# Designing a Minibinder Against a Bacterial GP-PDE Domain-Containing Protein

The target is a GP-PDE domain-containing protein from Bacteria, and the binder is a 69-residue minibinder.

Target sequence: MRLIAHRGNFCGRIKGEENKPEYILSAIREGYDAEVDVWLQDGIYLGHDYPEYECDLDFLLKNHSRLWIHCKNVHALNHLSEIPSLNVFWHEKDAYTLTSQGFIWTYPHQKVCDKSVIVAKNSKYLKFQDCYGVCSDNLV

Starting binder sequence: GYSKEQLRAMIRTLTDQIDALRATLIKMYDAAGLKDDPFAPNKDIDALDEVVYVLDKQVHRAKEELAAQ

Modelled complex:
């Protein structure tokens, strides 16, 4: 089961660090995947509510095998979905959405299957489920 | 210990309870206005998450015992 650090969090929410490139890398160094919120405007930015931190395509490509890219505007989804090595998706509160690499991003408590990545408040809640991964602030 | 028939009945009953609790939790997430922040603390949601986890563990143990028989 893949453990996916929500905005880079893995030992609880650290609001001031979320989506910072170095914070995302710290989760990857600990052996986790990371979910990251990505905007495309005049460049690539990370951030949940707005394009907050400058980033670039090289950051996404270099770390592509560990990143779950939550596109926050349609231009990010349109452009990044054309890059086969990137795993990108759009999700708000729908029960399910398909990522560009064929995974099912899943709202809390919805039914799961082999390709499901589900959002949960703690990864322990998925310990006995047959899913691909869990995205959470609490992975330990 | 439990017989195979008892284990299958426990698994069915617990799975039905889990399914009902998850349906309630989905409604509670929607009613609490957690659109873009399903991680926000909520006492009632958090308590129910723990109940589902305990029941899920019991289902897993019953399935392991059934497979060992």
């Amino acid at each position: 089961m893949r453990l996916i650090a929500h905005r880079g969090n893995f030992c609880g929410r650290i609001k001031g660090e979320e989506n910072k490139p170095e914070y995302i890398l710290s989760a990857i160094r600990e052996g986790y995947d990371a979910e990251v919120d990505v905007w495309l405007q005049d460049g690539i930015y990370l951030g949940h509510d707005y394009p907050e931190y400058e980033c670039d395509l090289d950051f996404l490509l270099k770390n592509h095998s560990r990143l779950w890219i939550h596109c926050k505007n349609v231009h990010a989804l349109n452009h990044l979905s054309e890059i086969p090595s990137l795993n990108v998706f759009w999700h708000e509160k729908d029960a399910y959405t398909l990522t560009s690499q064929g995974f099912i991003w899943t709202y809390p408590h919805q039914k799961v299957c082999d390709k499901s990545v589900i959002v949960a408040k703690n990864s322990k809640y998925l310990k006995f489920q047959d899913c691909y991964g869990v995205c959470s602030d609490n992975l330990v | 210990g439990y017989s195979k028939e008892q284990l299958r009945a426990m698994i069915r009953t617990l799975t039905d309870q889990i399914d009902a609790l998850r349906a309630t939790l989905i409604k509670m997430y929607d009613a609490a206005g957690l659109k873009d922040d399903p991680f926000a603390p909520n006492k009632d949601i958090d308590a129910l998450d723990e109940v589902v986890y305990v029941l899920d563990k019991q289902v897993h143990r019953a399935k392991e015992e059934l497979a060992a028989q």

Everything below is computed, not measured: the structures are predicted, and each outcome is a score of the predicted interface.

## Helix 1 beside H109

Problem: The first step makes two substitutions in the binder, L to T at position 25 in helix 1 and D to Y at position 36 in the loop that follows. One side chain becomes smaller and more polar, the other trades a charge for an aromatic ring. Does the pair help?

Solution: The pair is predicted to impair binding, so the starting design remains the running best. T25 still packs against the target's H109, as L25 does. Y36 makes only marginal contact with the target's K93 and Y107, where D36 just grazes H48. The clearer loss is next door: the binder's R22 gives up both its hydrogen bond to H109 and its packing there. Threonine offers less greasy surface than leucine, which may weaken this patch, but the two substitutions can't be separated.

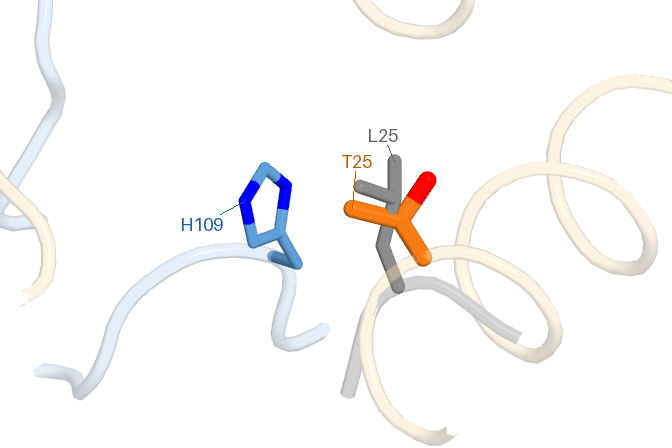
Close-up of L to T at position 25, with the old side chain in gray, the new one in orange and the target's H109 in blue. These views use one predicted model apiece and draw its polar contacts as dashes; the discussion ignores those that don't recur across predictions.

## Helix 2 along H109, K124, Y125 and F128

Problem: Now K becomes F at position 57 in the binder's helix 2. A flexible, positively charged chain gives way to a flat, greasy ring. Is more aromatic surface what this spot lacks?

Solution: No; predicted binding is much weaker, and the running best is unchanged. F57 itself gains contact, packing on the target's Y125 as well as on F128, which K57 already covers. Its neighbors pay for it. The binder's E50 loses its salt bridge to K124, D49 loses its packing on Y125, and Y53 loses its packing on K124. A plausible reading is that the bulky ring disturbs a row of contacts worth more than the one it adds.

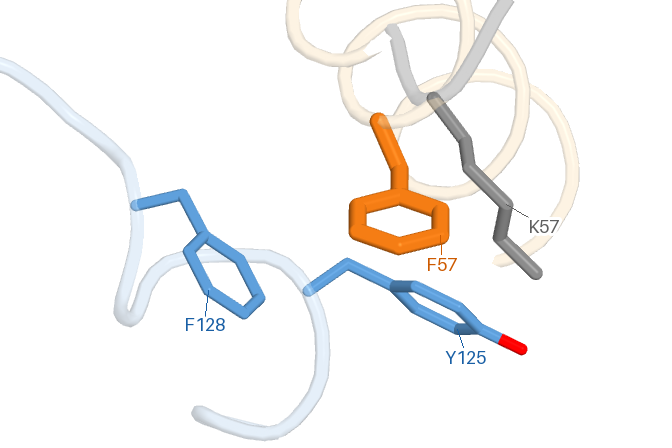
Close-up of K to F at position 57, with the target's Y125 and F128.

Problem: What does one extra carbon do? The next step is D to E at position 49 in helix 2, which keeps the negative charge and lengthens the side chain.

Solution: The longer acid is expected to be a stronger binder, and E49 is carried forward in a new running best. D49 hydrogen-bonds to the target's H109 and packs on Y125. E49 keeps both contacts and also packs on H109, probably because of its extra reach. The binder's P38 picks up packing on Y107 as well.

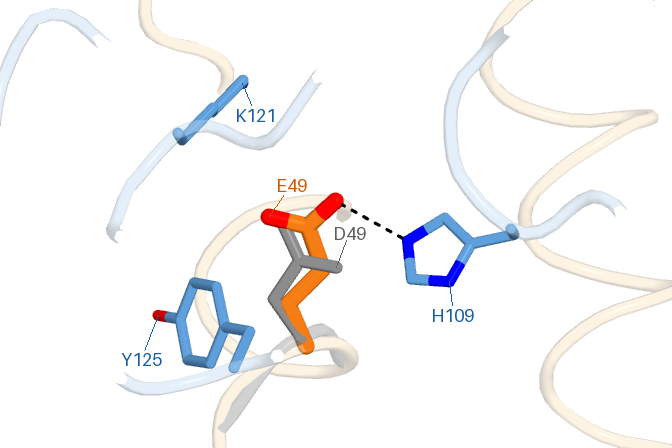
Close-up of D to E at position 49, with the target's H109, K121 and Y125.

Problem: One position along, E becomes L at position 50. The two side chains are similar in size, but only one carries a charge. Can leucine do the job?

Solution: Leucine is inferior by the score, and the running best keeps E50. That glutamate forms a salt bridge with the target's K124, and it both hydrogen-bonds to and packs on Y125. L50 holds no steady contact with the target at all. Leucine can't pair with a lysine, which likely accounts for much of the predicted loss.

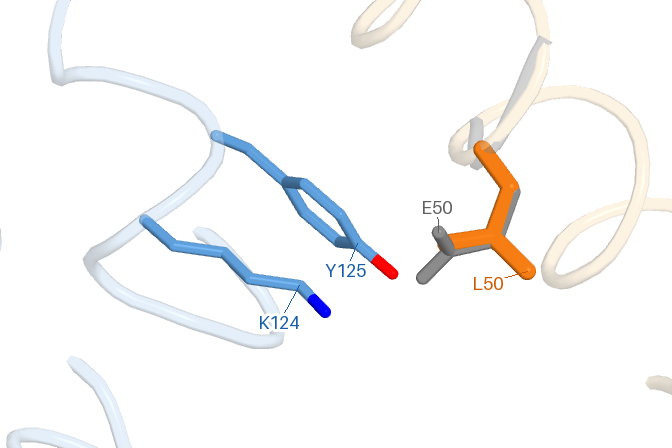
Close-up of E to L at position 50, with the target's K124 and Y125.

## Both helices, from Y107 to F128

Problem: Back in helix 1, Y becomes E at position 29. If acids serve the binder on helix 2, does one serve here too?

Solution: It doesn't: predicted binding is weaker, and Y29 stays in the running best. The tyrosine packs across the target's Y107, P108 and H109. E29 replaces that with a hydrogen bond to H109. New salt bridges appear elsewhere, from the binder's D19 to K111 and from D36 to K93, yet R22 loses its hydrogen bond to H109 and P38 its packing on Y107 and V119. The added polar contacts seem not to make up for the lost aromatic surface.

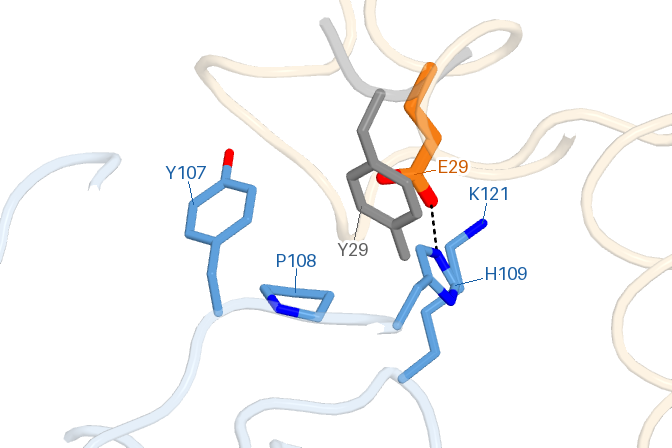
Close-up of Y to E at position 29, with the target's Y107, P108, H109 and K121.

Problem: Suppose both helices get larger rings at once, with L to F at position 25 in helix 1 and Y to W at position 53 in helix 2. Does the extra bulk pay?

Solution: The pair is predicted to impair binding and is set aside. Taken alone, the new side chains look well placed: F25 still packs on the target's H109, and W53 keeps K124, Y125 and F128 while adding K127. Around position 25, however, R22 loses its hydrogen bond and packing on H109, and I26 loses its packing there. Crowding by the larger ring at 25 is a reasonable suspicion, though this step can't divide the blame.

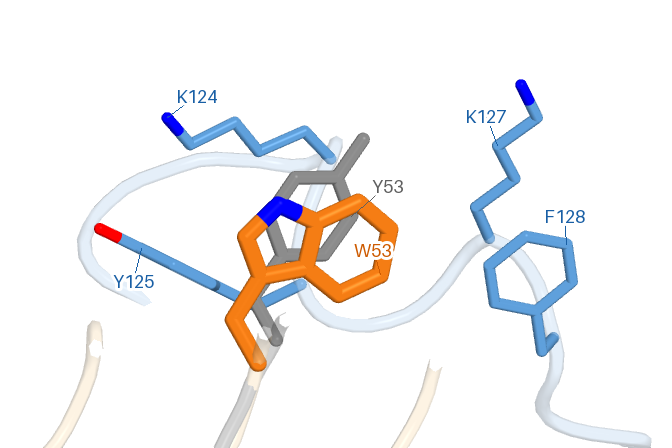
Close-up of Y to W at position 53, with the target's K124, Y125, K127 and F128.

Problem: Position 53 can also be tested more gently. Y to F removes only a hydroxyl group. Does the binder need it?

Solution: Apparently not, since the score barely moves. With no gain to carry forward, the running best keeps Y53. Both side chains pack on the target's K124, Y125 and F128, which suggests that the aromatic ring matters here more than the hydroxyl.

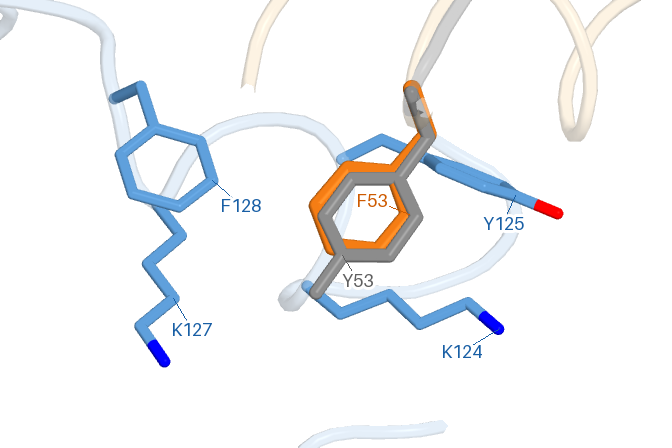
Close-up of Y to F at position 53, with the target's K124, Y125, K127 and F128.

Problem: The next step trims one side chain and swaps another: I to V at position 26 in helix 1, and E to Y at position 49 in helix 2. Could a ring at 49 outdo the acid?

Solution: Together they bring a large predicted loss, and the running best stands. Y49 still packs on the target's H109 and Y125 but no longer hydrogen-bonds to H109. V26 only grazes a surface where I26 packs on H109 and Q110. R22 also loses its hydrogen bond to H109. Losing an acid beside a histidine may hurt, but the slimmer side chain at 26 could share the cost.

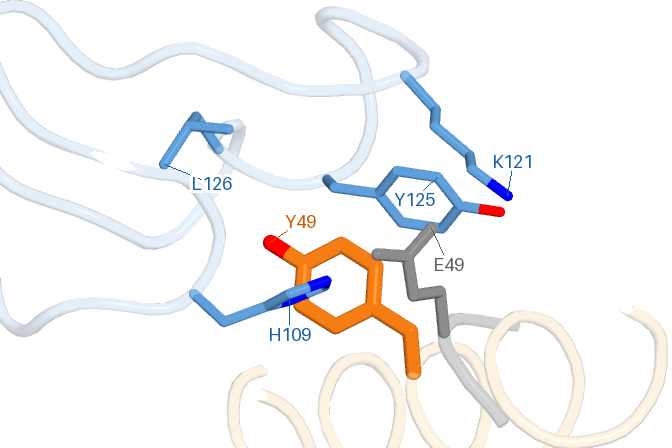
Close-up of E to Y at position 49, with the target's H109, K121, Y125 and L126.

## The Q129 end of helix 2, and the loop

Problem: Two substitutions now fall at separate places, R to G at position 22 in helix 1 and D to Y at position 56 in helix 2. One removes a whole side chain and the other turns an acid into a ring. What follows?

Solution: Predicted binding is far weaker, so neither substitution is kept. R22 hydrogen-bonds to and packs on the target's H109, while G22 scarcely touches it. At 56, the aspartate's hydrogen bond to Q129 gives way to packing by tyrosine on the same residue. Glycine has no side chain to reach with, a likely part of the loss, but the share due to position 56 stays open.

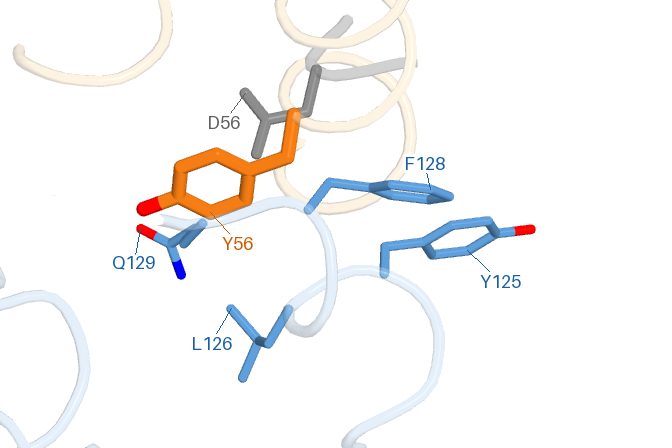
Close-up of D to Y at position 56, with the target's Y125, L126, F128 and Q129.

Problem: Position 56 returns with a milder substitution, D to E, joined by K to P at position 43, also in helix 2. Does a longer acid suit this end of the helix?

Solution: The pair is superior by the score, and both P43 and E56 enter the new running best. E56 keeps the hydrogen bond to the target's Q129, as expected of a side chain with the same charge. Position 43 has no steady target contact before or after. Elsewhere, the binder's D30 gains hydrogen bonds to Y107 through both its backbone and its side chain, and F39 packs on P108, while P38 loses its packing on Y107, P108 and V119. Which substitution earns the predicted gain is unknown.

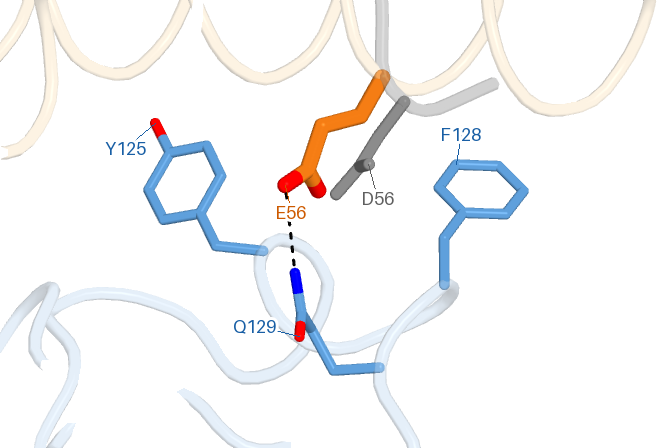
Close-up of D to E at position 56, with the target's Y125, F128 and Q129.

Problem: With E56 in place, tyrosine is tried there again, E to Y, alongside P to E at position 38 in the loop. Does the ring fare differently in this setting?

Solution: This pair is expected to be a much weaker binder, and the running best is untouched. Y56 keeps a hydrogen bond to the target's Q129 and even packs on it, so its own contacts don't explain the result. Position 38 makes only slight contact either way. Other losses are visible: Y29 no longer packs on K121, and the backbone of A40 loses its hydrogen bond to K121. The cause can't be pinned on either substitution.

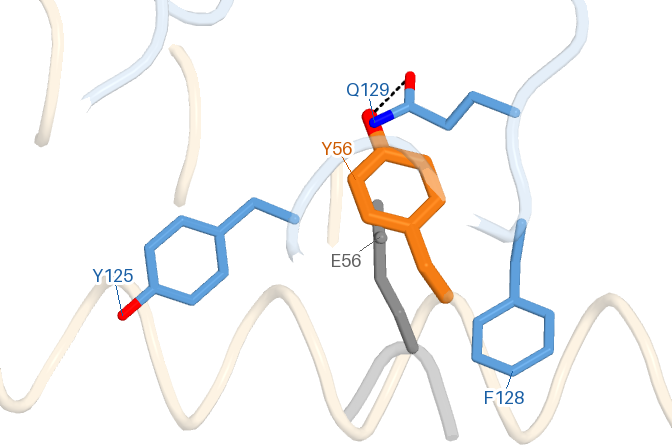
Close-up of E to Y at position 56, with the target's Y125, F128 and Q129.

Problem: Is the longer acid at position 49 still worth having? This step reverses it, E to D, in the current running best.

Solution: The score comes out about even, and E49 is retained. D49 keeps the hydrogen bond to the target's H109 and the packing on Y125, losing only the packing on H109. D30 gains packing on Y107. The shared negative charge may be what counts most here.

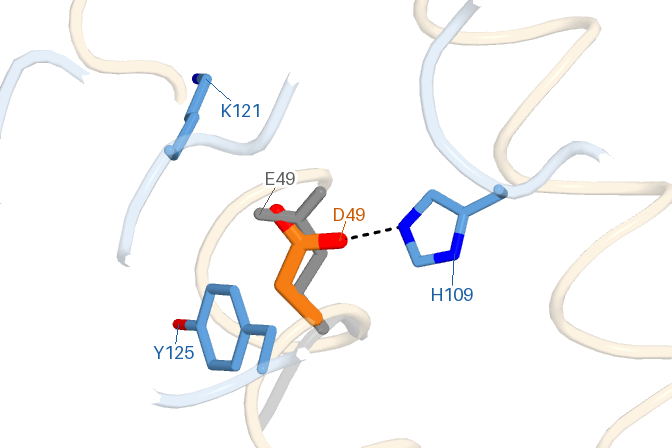
Close-up of E to D at position 49, with the target's H109, K121 and Y125.

Problem: The same E to D at position 49 now comes with E to G at position 56. What happens when the second acid disappears altogether?

Solution: A large predicted loss follows, and both glutamates stay. The prediction no longer places this binder with confidence, so no new contacts can be read. In the running best, E56 hydrogen-bonds to the target's Q129, something glycine has no side chain to do. Since E to D at 49 alone changes little, the glycine is the likelier culprit, unless the two interact.

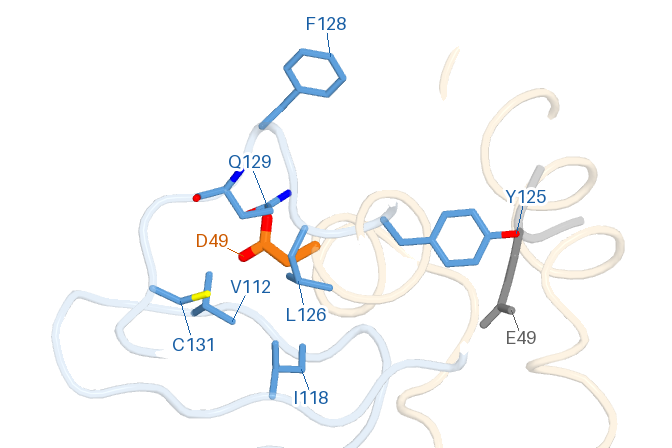
Close-up of E to D at position 49, laid onto the earlier design's pose, with the target's V112, I118, Y125, L126, F128, Q129 and C131.

## Helix 1 and helix 2, from H109 to Q129

Problem: L to F at position 25 has so far appeared only in company. What does it do by itself?

Solution: On its own it is predicted to impair binding severely, and L25 remains. F25 still packs on the target's H109, but the surroundings shift. R22 trades its hydrogen bond to the H109 side chain for bonds to that residue's backbone and to Q129. Y29 gains a hydrogen bond to H109 but loses its packing on P108, and I26 loses its packing on H109. The larger ring probably crowds its neighbors.

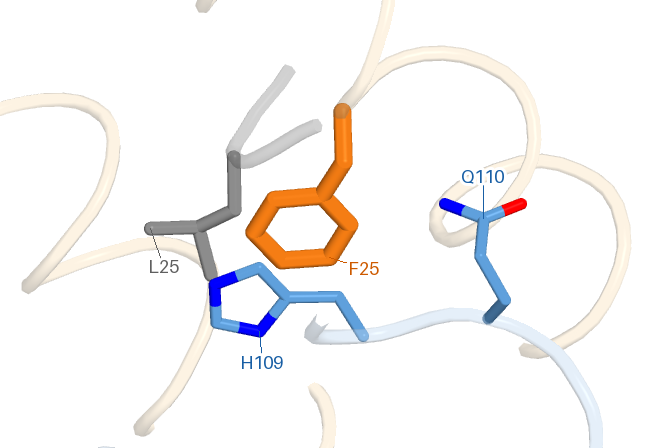
Close-up of L to F at position 25, with the target's H109 and Q110.

Problem: Position 56 gets an isolated test too, E to I. Can a greasy side chain replace the acid?

Solution: By the score it is far inferior, and E56 stays. The modelled binder has no dependable placement, so its contacts can't be compared. What is known is that E56 hydrogen-bonds to the target's Q129 and that isoleucine's side chain can't, which plausibly contributes to the loss.

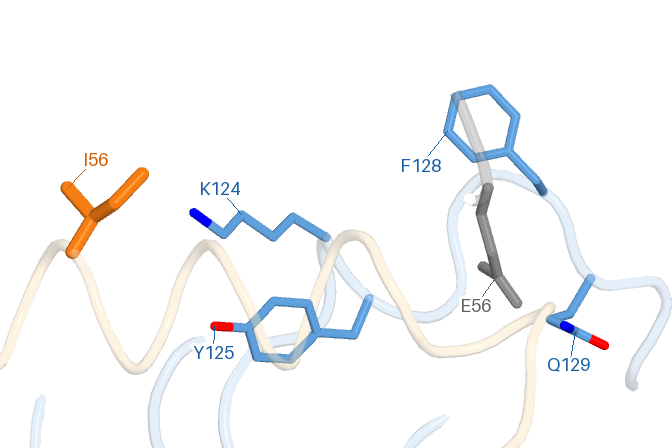
Close-up of E to I at position 56, laid onto the earlier design's pose, with the target's K124, Y125, F128 and Q129.

Problem: Next, Y to F at position 29 in helix 1 is combined with H to K at position 60 in helix 2. If position 53 can spare its hydroxyl, can position 29?

Solution: The combination is a weaker binder by prediction, and the running best keeps Y29 and H60. F29 packs on the same target residues as Y29, namely Y107, P108, H109 and K121, and K60 still packs on F128. F39 and E56 even gain packing, on K121 and F128. The contacts don't explain the loss, and the step can't say which substitution causes it.

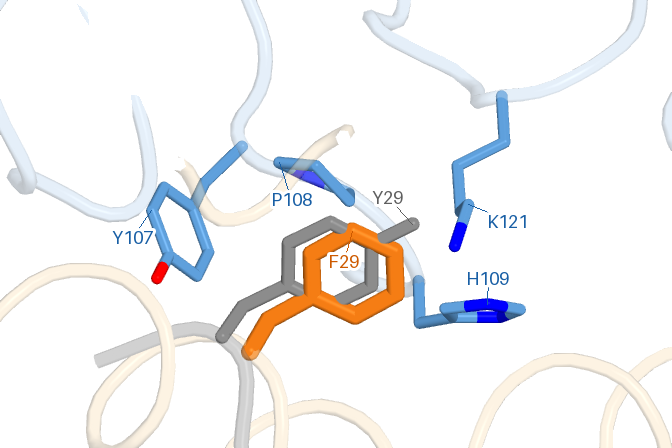
Close-up of Y to F at position 29, with the target's Y107, P108, H109 and K121.

Problem: Two acids arrive together, D to E at position 30 in helix 1 and K to E at position 57 in helix 2. The first is a small change, while the second reverses a charge. Does either matter?

Solution: Predicted binding holds about level, so the running best keeps D30 and K57. D30 hydrogen-bonds to the target's Y107 through both backbone and side chain, and E30 barely meets that residue. E57 still packs on F128, as K57 does. The positive charge at 57 therefore seems dispensable, unless a gain at one position hides a loss at the other.

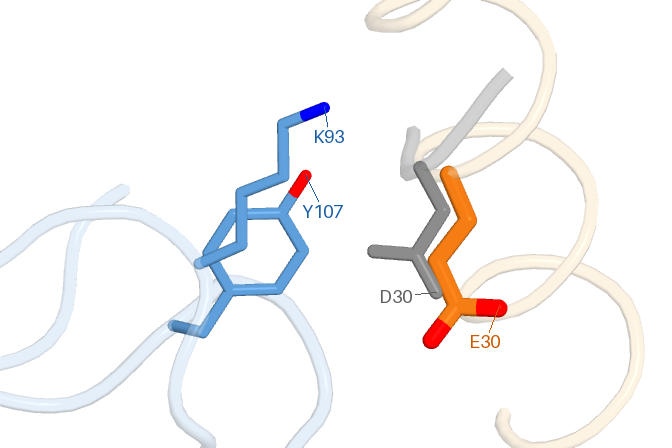
Close-up of D to E at position 30, with the target's K93 and Y107.

Problem: Y to W at position 53 returns, this time with E to G at position 56. Can a larger ring cover for a missing acid?

Solution: It can't, by this prediction: binding is much weaker, and neither substitution is kept. No confident placement emerges, so there are no new contacts to interpret. The running best has Y53 packing on the target's K124, Y125 and F128, and E56 hydrogen-bonding to Q129. Losing that acid is again a likely contributor, though tryptophan's share remains unknown.

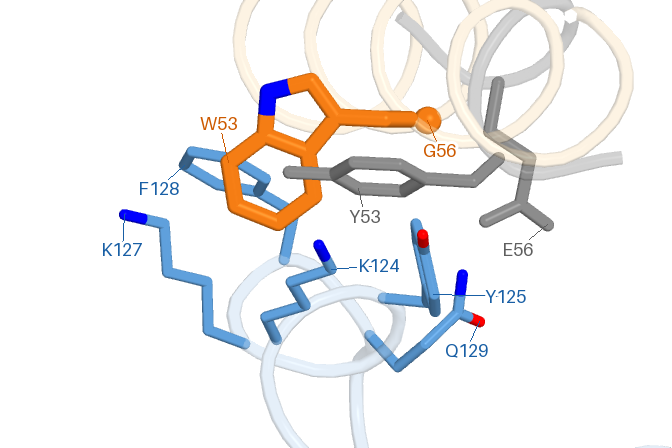
Close-up of Y to W at position 53 and E to G at position 56, with the target's K124, Y125, K127, F128 and Q129.

The overall best is thus the design carrying E49, P43 and E56, which is expected to be a far stronger binder than the start.

Final binder sequence: GYSKEQLRAMIRTLTDQIDALRATLIKMYDAAGLKDDPFAPNPDIDALEEVVYVLEKQVHRAKEELAAQ

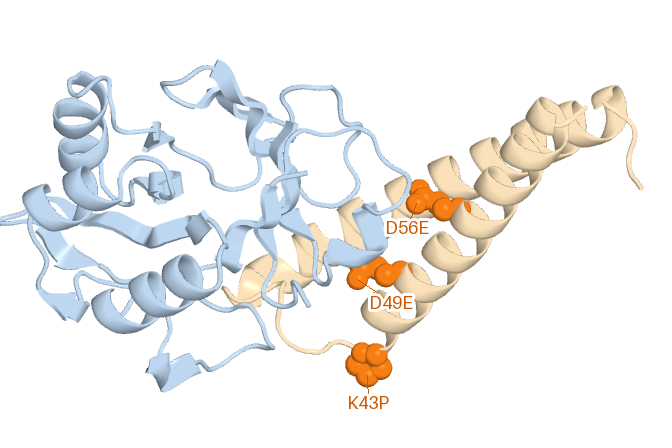
The whole final complex, with the target in pale blue, the binder in pale orange and the side chains that differ from the start as orange spheres.

## What this target wants from a binder

The predictions favor two helices with different duties. On helix 1, L25, I26 and Y29 offer greasy and aromatic surface to the target's Y107, P108 and H109, while R22 hydrogen-bonds to H109. Leucine is the best side chain tried at 25, and phenylalanine alone there is costly. An acid at 29 is unfavorable. The cases for R22, I26 and the hydroxyl of Y29 are less certain, because those substitutions came with others.

Helix 2 wants acids facing H109, K124, Y125 and Q129. Position 49 takes glutamate or aspartate, with glutamate ahead in one setting and level in another. Position 50 favors glutamate over leucine, in keeping with the lysine opposite. Position 56 favors an acid: isoleucine alone fares badly, and tyrosine and glycine do so in combinations. Between these, position 53 needs an aromatic ring, and phenylalanine serves as well as tyrosine. P43 belongs to the best design, but its own effect is untested.

What to avoid, then, is bulk or grease added for its own sake. Phenylalanine at 57 gains contact and still loses by a wide margin, whereas glutamate there appears tolerable. A new side chain is best judged by what its neighbors keep, as well as by what it touches.